# Mutating a minibinder against a GAF domain-containing protein

The target was a GAF domain-containing protein from the PVC group.

Target sequence: MSHELANRYTRVNISISNALRPGDDLSERMKTVSDELWAEFGDHRPFSWVGFYFLGADEMTLGPRRNKPACSPIGLHGACGQAAISGKTLVVRDVKDLGDNYVACDPRDRSEIVVPVRGEDGSVVGVLDVDSHQVGAFGVTDQKALERIVADHLNGAK

Starting binder: QDKHNREYRLTEKQIKQLIEFHRLLLEDDDDDDDHHRRHYDQIIKRLEELAKQSKNGAFKFTEDELMKLLNQ

This is the structural model for those sequences.
């Protein structure tokens, strides 16, 4: 059933809202977001990994995340860097399509979605990065839902 | 028996955020499927009714009650 996925994301969005506290900073909010996404979608349902990278001048640095392995720092040439630089969500159906631009932290990962996270001035300060061992795990519903979660709970936070 | 019924608290702000989410799903449905459009329209209408009832507080739902809201 196609709306079942949207319902799962609705539960997560509410759970994030209920878990956040008024004084939480961006990193604390990122931890809550990754924890709640992992509770719903983790353990290959279908996420193999969910977490954040902060954008630096020449590299990205790991923030809050769920599951292992996790690489840090990572270069700007991979999916996380591409999404951060473009400012647009990147959906990678098959990581083999990235060629030399693939940052291989877990060789079992096959698909990925990366959503920019914006600071108070609208500039990209990091990304939400989600992986799956399945090719093509992420579609339009995932993109819309993850973009909403980032907008609702992370963008503009200090 | 499942004893992991989460409590979901919805304030007016959170209801409005969910309405916006479902509007985006409705607007960008690639498969212009009337079944999907009716489903999201119904969810939006129920959320709008709930927002009208939300005065100065939050509604509390079990997981079963929330899923009933989203699937009716």
């Amino acid at each position: 059933m196609s709306h079942e996925l949207a319902n799962r994301y609705t539960r997560v969005n509410i759970s994030i809202s209920n878990a956040l506290r008024p004084g939480d900073d961006l990193s604390e909010r990122m931890k809550t977001v990754s924890d709640e996404l992992w509770a719903e979608f983790g353990d290959h349902r279908p996420f193999s990994w969910v977490g954040f990278y902060f954008l630096g001048a020449d590299e990205m640095t790991l923030g809050p995340r769920r599951n292992k392995p996790a690489c840090s720092p990572i270069g700007l040439h991979g999916a996380c860097g591409q999404a951060a630089i473009s400012g647009k969500t990147l959906v990678v159906r098959d990581v083999k399509d990235l060629g030399d631009n693939y940052v291989a932290c877990d060789p079992r990962d096959r698909s990925e979605i990366v959503v920019p996270v914006r600071g108070e001035d609208g500039s990209v300060v990091g990304v939400l990065d989600v992986d799956s061992h399945q090719v093509g795990a992420f579609g339009v519903t995932d993109q819309k839902a993850l973009e909403r979660i980032v907008a609702d709970h992370l963008n503009g936070a200090k | 028996q499942d004893k992991h019924n989460r409590e979901y608290r919805l304030t007016e702000k959170q209801i409005k955020q969910l309405i916006e989410f479902h509007r985006l799903l409705l607007e960008d449905d690639d498969d212009d499927d009337d079944h999907h459009r009716r489903h999201y329209d119904q969810i939006i209408k129920r959320l709008e009714e709930l927002a009208k009832q939300s005065k100065n507080g939050a509604f509390k739902f079990t997981e079963d009650e929330l899923m009933k809201l989203l699937n009716q």

Every structure here, and every gain, loss or lack of effect, was computed rather than measured.

## Round 1: E20D and F21H

E20D with F21H was predicted to be strongly deleterious. Both sat in the binder's first helix, where F21 had rested against target K144, A145 and R148, while E20 only grazed R148. The mutant could not be placed reliably, but the smaller, more polar histidine may have covered those residues' aliphatic parts poorly. The starting design remained the template.

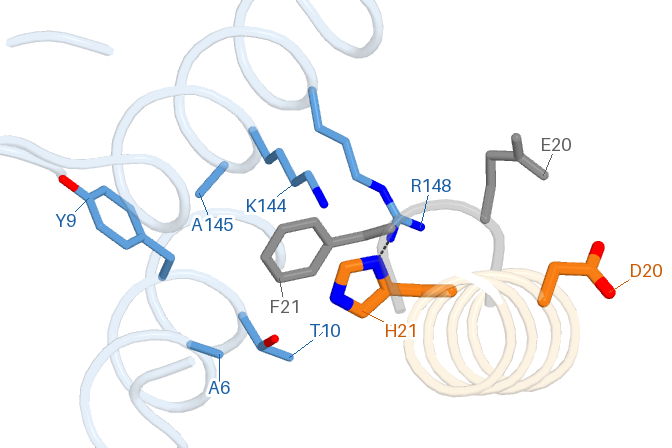
F21H and E20D near target A6, K144, A145 and R148, with old side chains gray, new ones orange and target residues blue. These views use one predicted model apiece and draw its polar contacts as dashes; the discussion ignores those that don't recur across predictions.

## Round 2: Y8Q and N71T

Y8Q and N71T ranked about level with the template and were not kept. On the binder's strand, Y8 had covered target R11 and I14; glutamine hydrogen-bonded to target N18 instead. In the third helix, T71 lost N71's hydrogen bond to target N7. The binder shifted, and new contacts around target S17 perhaps compensated.

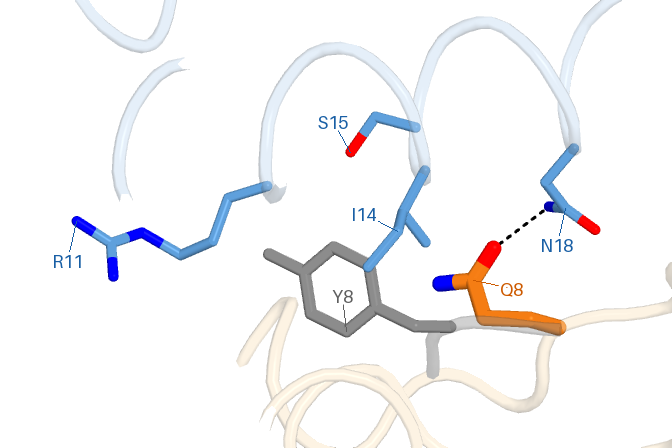
Y8Q beside target R11, I14, S15 and N18.

## Round 3: I43V and E63F

Combining I43V with E63F gave a poorer predicted binder, which was dropped. In the third helix, F63 still lay against target R11 but lacked the glutamate's salt bridge. Position 43, in the second helix, had no consistent target contact before or after, so any cost there was presumably indirect.

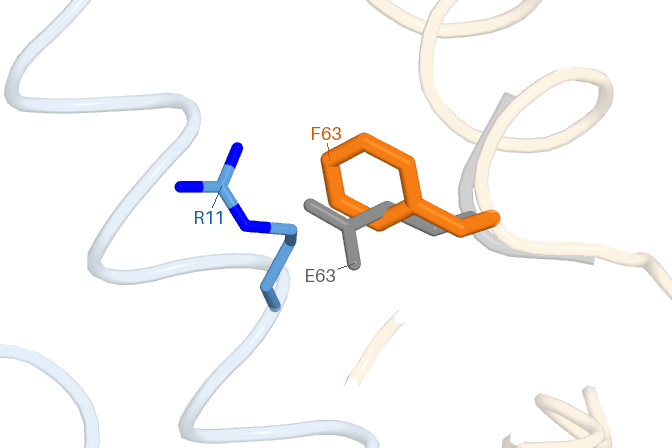
E63F next to target R11.

## Round 4: R6A and L24N

R6A plus L24N was predicted to be neutral, leaving the template unchanged. Alanine removed the salt bridge from the binder's N-terminal loop to target E36, suggesting it was dispensable here. In the first helix, L24's contact with target R148 gave way to a backbone hydrogen bond with target K144, and the binder settled differently.

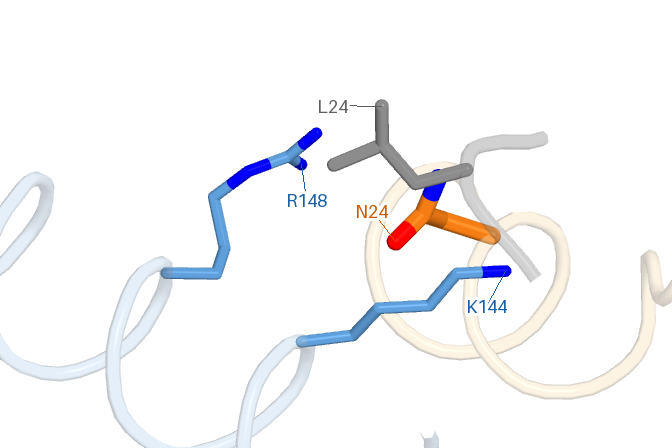
L24N with target K144 and R148.

## Round 5: R6N, D28Y and M67E

The mutations R6N, D28Y and M67E made little difference to the ranking and were set aside. Binder positions 6 and 28 lost their salt bridges to target E36 and K144. In a shifted pose, Y28 lay against target V140 and K144, while E67 paired with target R11, so gains and losses may have cancelled.

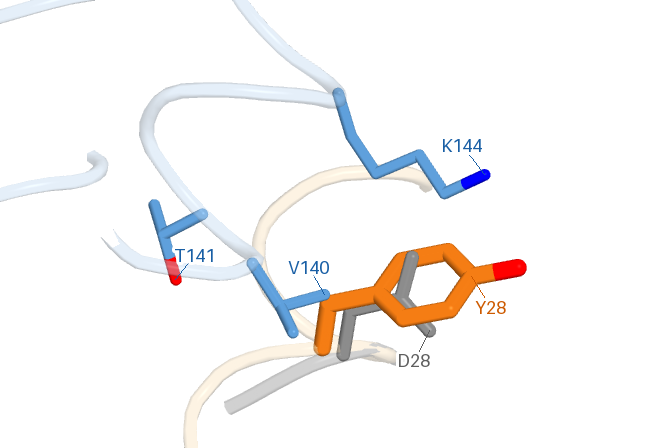
D28Y near target V140, T141 and K144, with the old binder superposed on the new pose.

## Round 6: F21R, M67K and L70I

With F21R, M67K and L70I, the design ranked far worse and was discarded. No dependable complex emerged. In the template, F21 had touched target K144 and R148, M67 target N7 and R11, and L70 target N7 and T10. Replacing hydrophobic side chains with positive charges beside basic target residues plausibly cost packing and added repulsion.

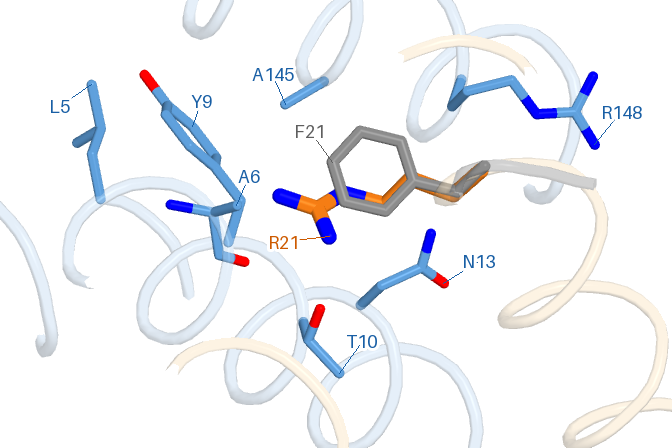
F21R among target A6, T10, A145 and R148, with the mutant superposed on the earlier pose.

## Round 7: F21Y and L25F

F21Y and L25F made a much poorer predicted binder, so the template stood. Both enlarged first-helix side chains, adding a hydroxyl to the ring near target A145 and an aromatic ring where L25 had met target T141. Crowding was a possible cause, though the binding mode was too uncertain to tell.

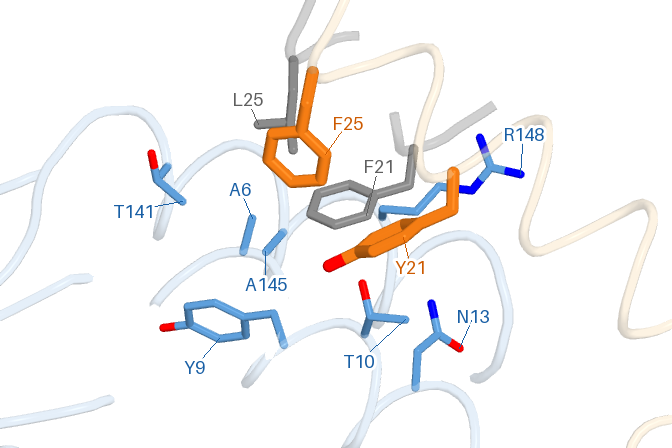
F21Y and L25F near target A6, T10, T141, A145 and R148.

## Round 8: K3I and E63F

K3I together with E63F was predicted to be beneficial, and this design became the template. In the N-terminal loop, K3 had made no lasting contact, whereas I3 brushed target R11, A39 and E40. F63 again lay on R11 without the salt bridge, and binder Y40 reached target H3. The contrast with round 3 suggested that the accompanying mutation mattered, but E63F's own effect stayed unresolved.

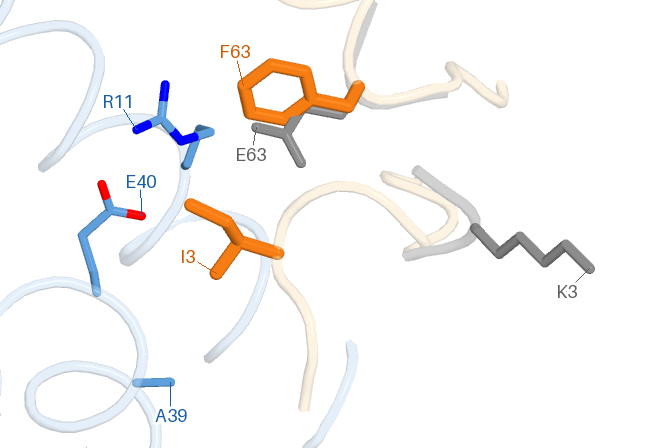
K3I and E63F by target R11, A39 and E40, with the old binder superposed on the new pose.

## Round 9: F21I and L25Q

F21I with L25Q ranked far below the new template and was rejected. The mutant found no convincing position on the target. A branched side chain had replaced the flat ring, and an amide the leucine facing target T141, probably eroding the first helix's hydrophobic face.

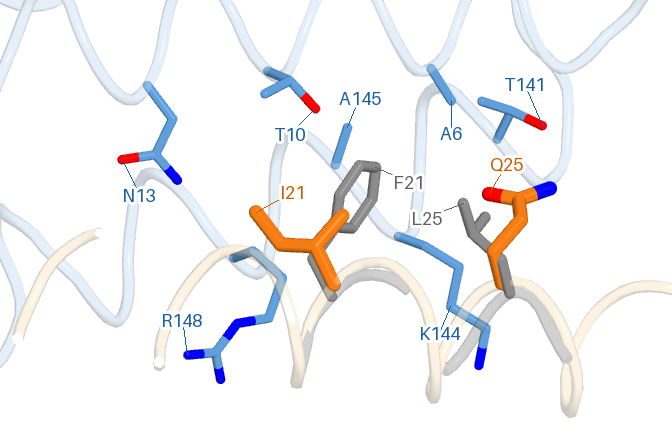
F21I and L25Q near target T141, K144, A145 and R148, with the mutant superposed on the earlier pose.

## Round 10: H22Y and H36D

H22Y and H36D produced a better predicted binder, and both were carried forward. In the first helix, H22 had only skimmed target T10; the longer tyrosine hydrogen-bonded to target N7 and T10. In the second helix, H36 had hydrogen-bonded to target S2, while D36 engaged the backbone of target S2 and H3 and the H3 side chain. A carboxylate suits the start of a helix, where backbone amides lack partners, although neither mutation was tested alone.

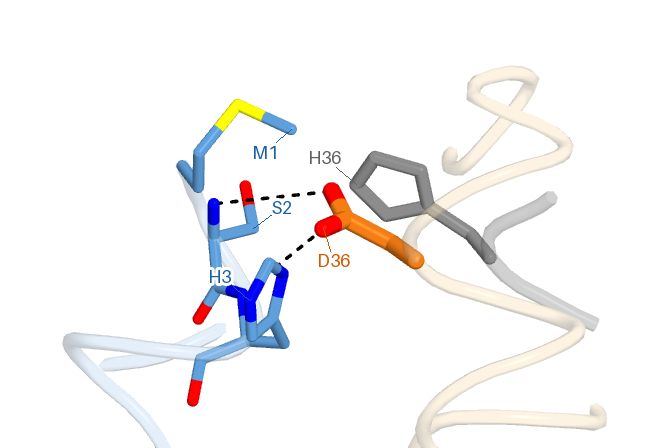
H36D beside target M1, S2 and H3.

## Round 11: R6E, E7S and F21R

R6E, E7S and F21R were predicted to be highly deleterious together and were not adopted. R6E put an acid where the binder had paired with target E36, while E7 had scarcely touched target N18. There was no trustworthy pose to inspect, but given the earlier rounds, losing F21 was the leading suspect.

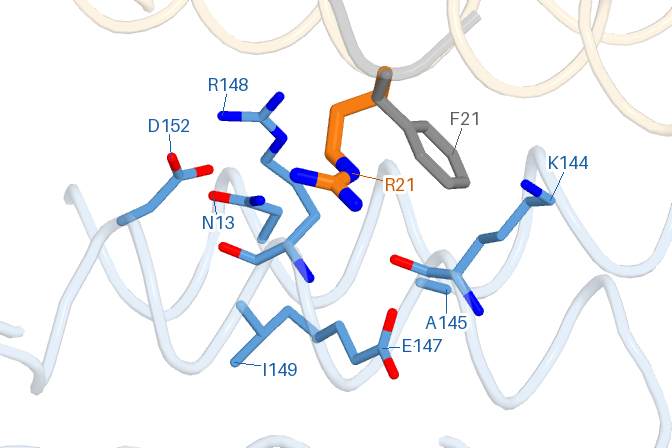
F21R near target K144, A145, R148 and D152, with the mutant superposed on the earlier pose.

## Round 12: R6Y, R9T and D36T

The R6Y, R9T and D36T mutant ranked much worse, and the template stayed. Y6 lost the arginine's links to target S15 and E36, and on the strand T9 kept only its backbone hydrogen bond to target N18. T36 touched target H3 without the aspartate's hydrogen bonds. Since R6 had been replaceable earlier, position 9 or 36 seemed the likelier cause.

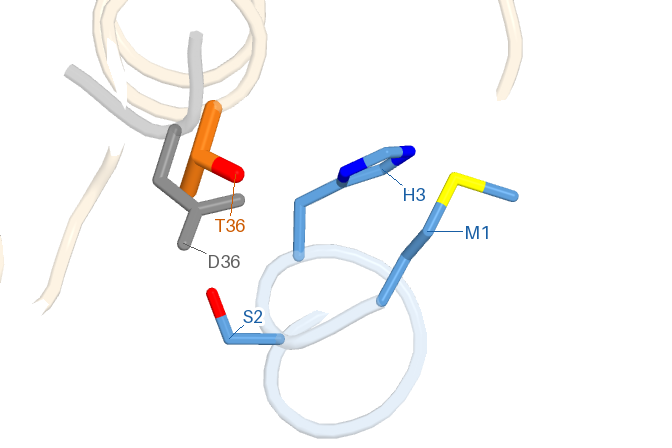
D36T with target M1, S2 and H3.

## Round 13: Q14V, Q17R and D32L

Q14V, Q17R and D32L ranked better, and all entered the template. In the first helix, Q17 had simply leaned on target D152; arginine added a salt bridge and a hydrogen bond to its backbone. V14 gave up a hydrogen bond to target S17, and loop residue L32 just reached target S2. Binder E20 also paired with target R148. The new charge pairs plausibly contributed, though no mutation was isolated.

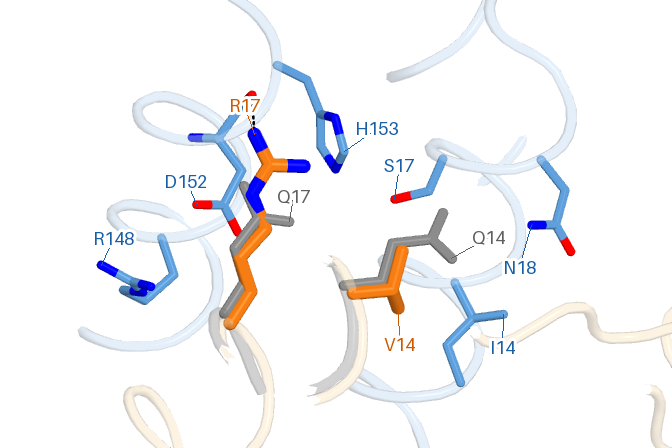
Q17R and Q14V near target I14, S17, R148 and D152.

## Round 14: R17Y and H39S

The predicted effect of R17Y with H39S was neutral, and neither was retained. Y17 lost the salt bridge but kept the hydrogen bond to the target D152 backbone and extended its packing to target H153, perhaps making up for the charge. In the second helix, S39 still touched target H3 but no longer hydrogen-bonded to target N7.

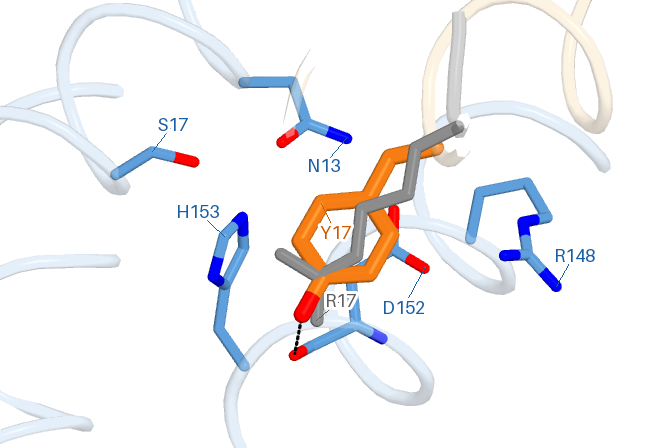
R17Y beside target R148, D152 and H153.

## Round 15: D36Y and L66E

D36Y and L66E yielded a far poorer predicted binder and were discarded. Y36 lay against target M1 and H3 without the aspartate's hydrogen bond. In the third helix, E66 abandoned the leucine's contact with target I14, a nonpolar side chain ill suited to a carboxylate. Either loss could have accounted for the decline.

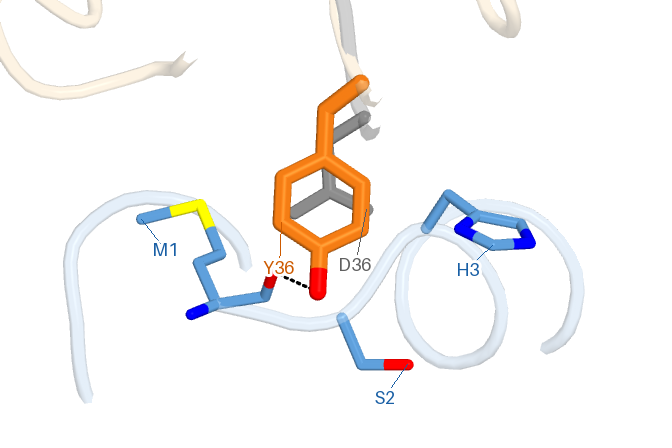
D36Y against target M1, S2 and H3.

## Round 16: E7I and L24D

E7I plus L24D ranked about the same as the template and did not replace it. Binder position 7 remained in glancing contact with target N18. D24 exchanged leucine's packing for a salt bridge with target R148, but binder E20 lost its own, apparently just swapping one acidic partner for another.

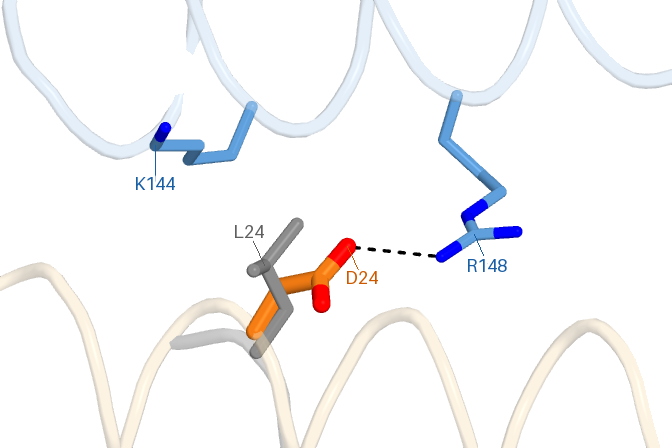
L24D near target K144 and R148.

## The final design and what the target favors

The best design came from round 13 and ranked far better than the start, with a confidently predicted interface. It carried K3I, Q14V, Q17R, H22Y, D32L, H36D and E63F.

Final binder: QDIHNREYRLTEKVIKRLIEFYRLLLEDDDDLDDHDRRHYDQIIKRLEELAKQSKNGAFKFTFDELMKLLNQ

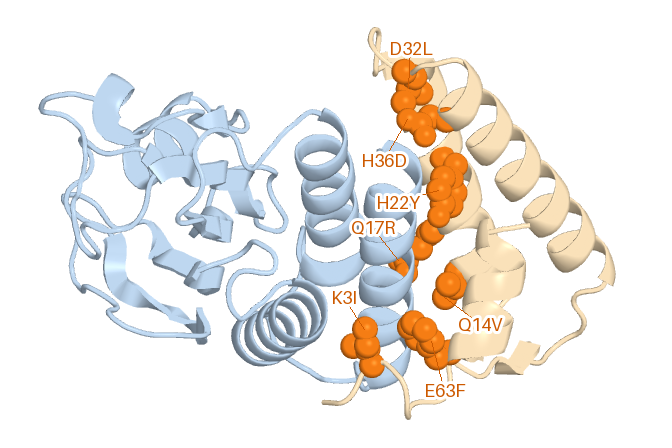
The final complex, with the target pale blue, the binder pale orange and side chains changed from the start as orange spheres.

The predictions favored phenylalanine at binder position 21, against target A6, K144, A145 and R148. Every design that replaced it ranked far worse, although each carried other mutations too. They also favored hydrophobic cover over target T10, R11 and I14, supplied by binder Y8, L10, L18, F63, L66, M67 and L70.

Around this packing, the preferred designs offered matched polar groups: tyrosine at 22 for target N7 and T10, aspartate at 36 for the start of the target's first helix, and arginine or tyrosine at 17 to reach the target D152 backbone. Binder R9 hydrogen-bonded to target N18, while binder positions 6, 8, 24, 28, 67 and 71 tolerated at least some changes.

On these predictions, the changes to avoid were replacing F21, even with another aromatic, and, less certainly, putting threonine or tyrosine at 36, shortening R9, or placing a charge at 66 opposite target I14.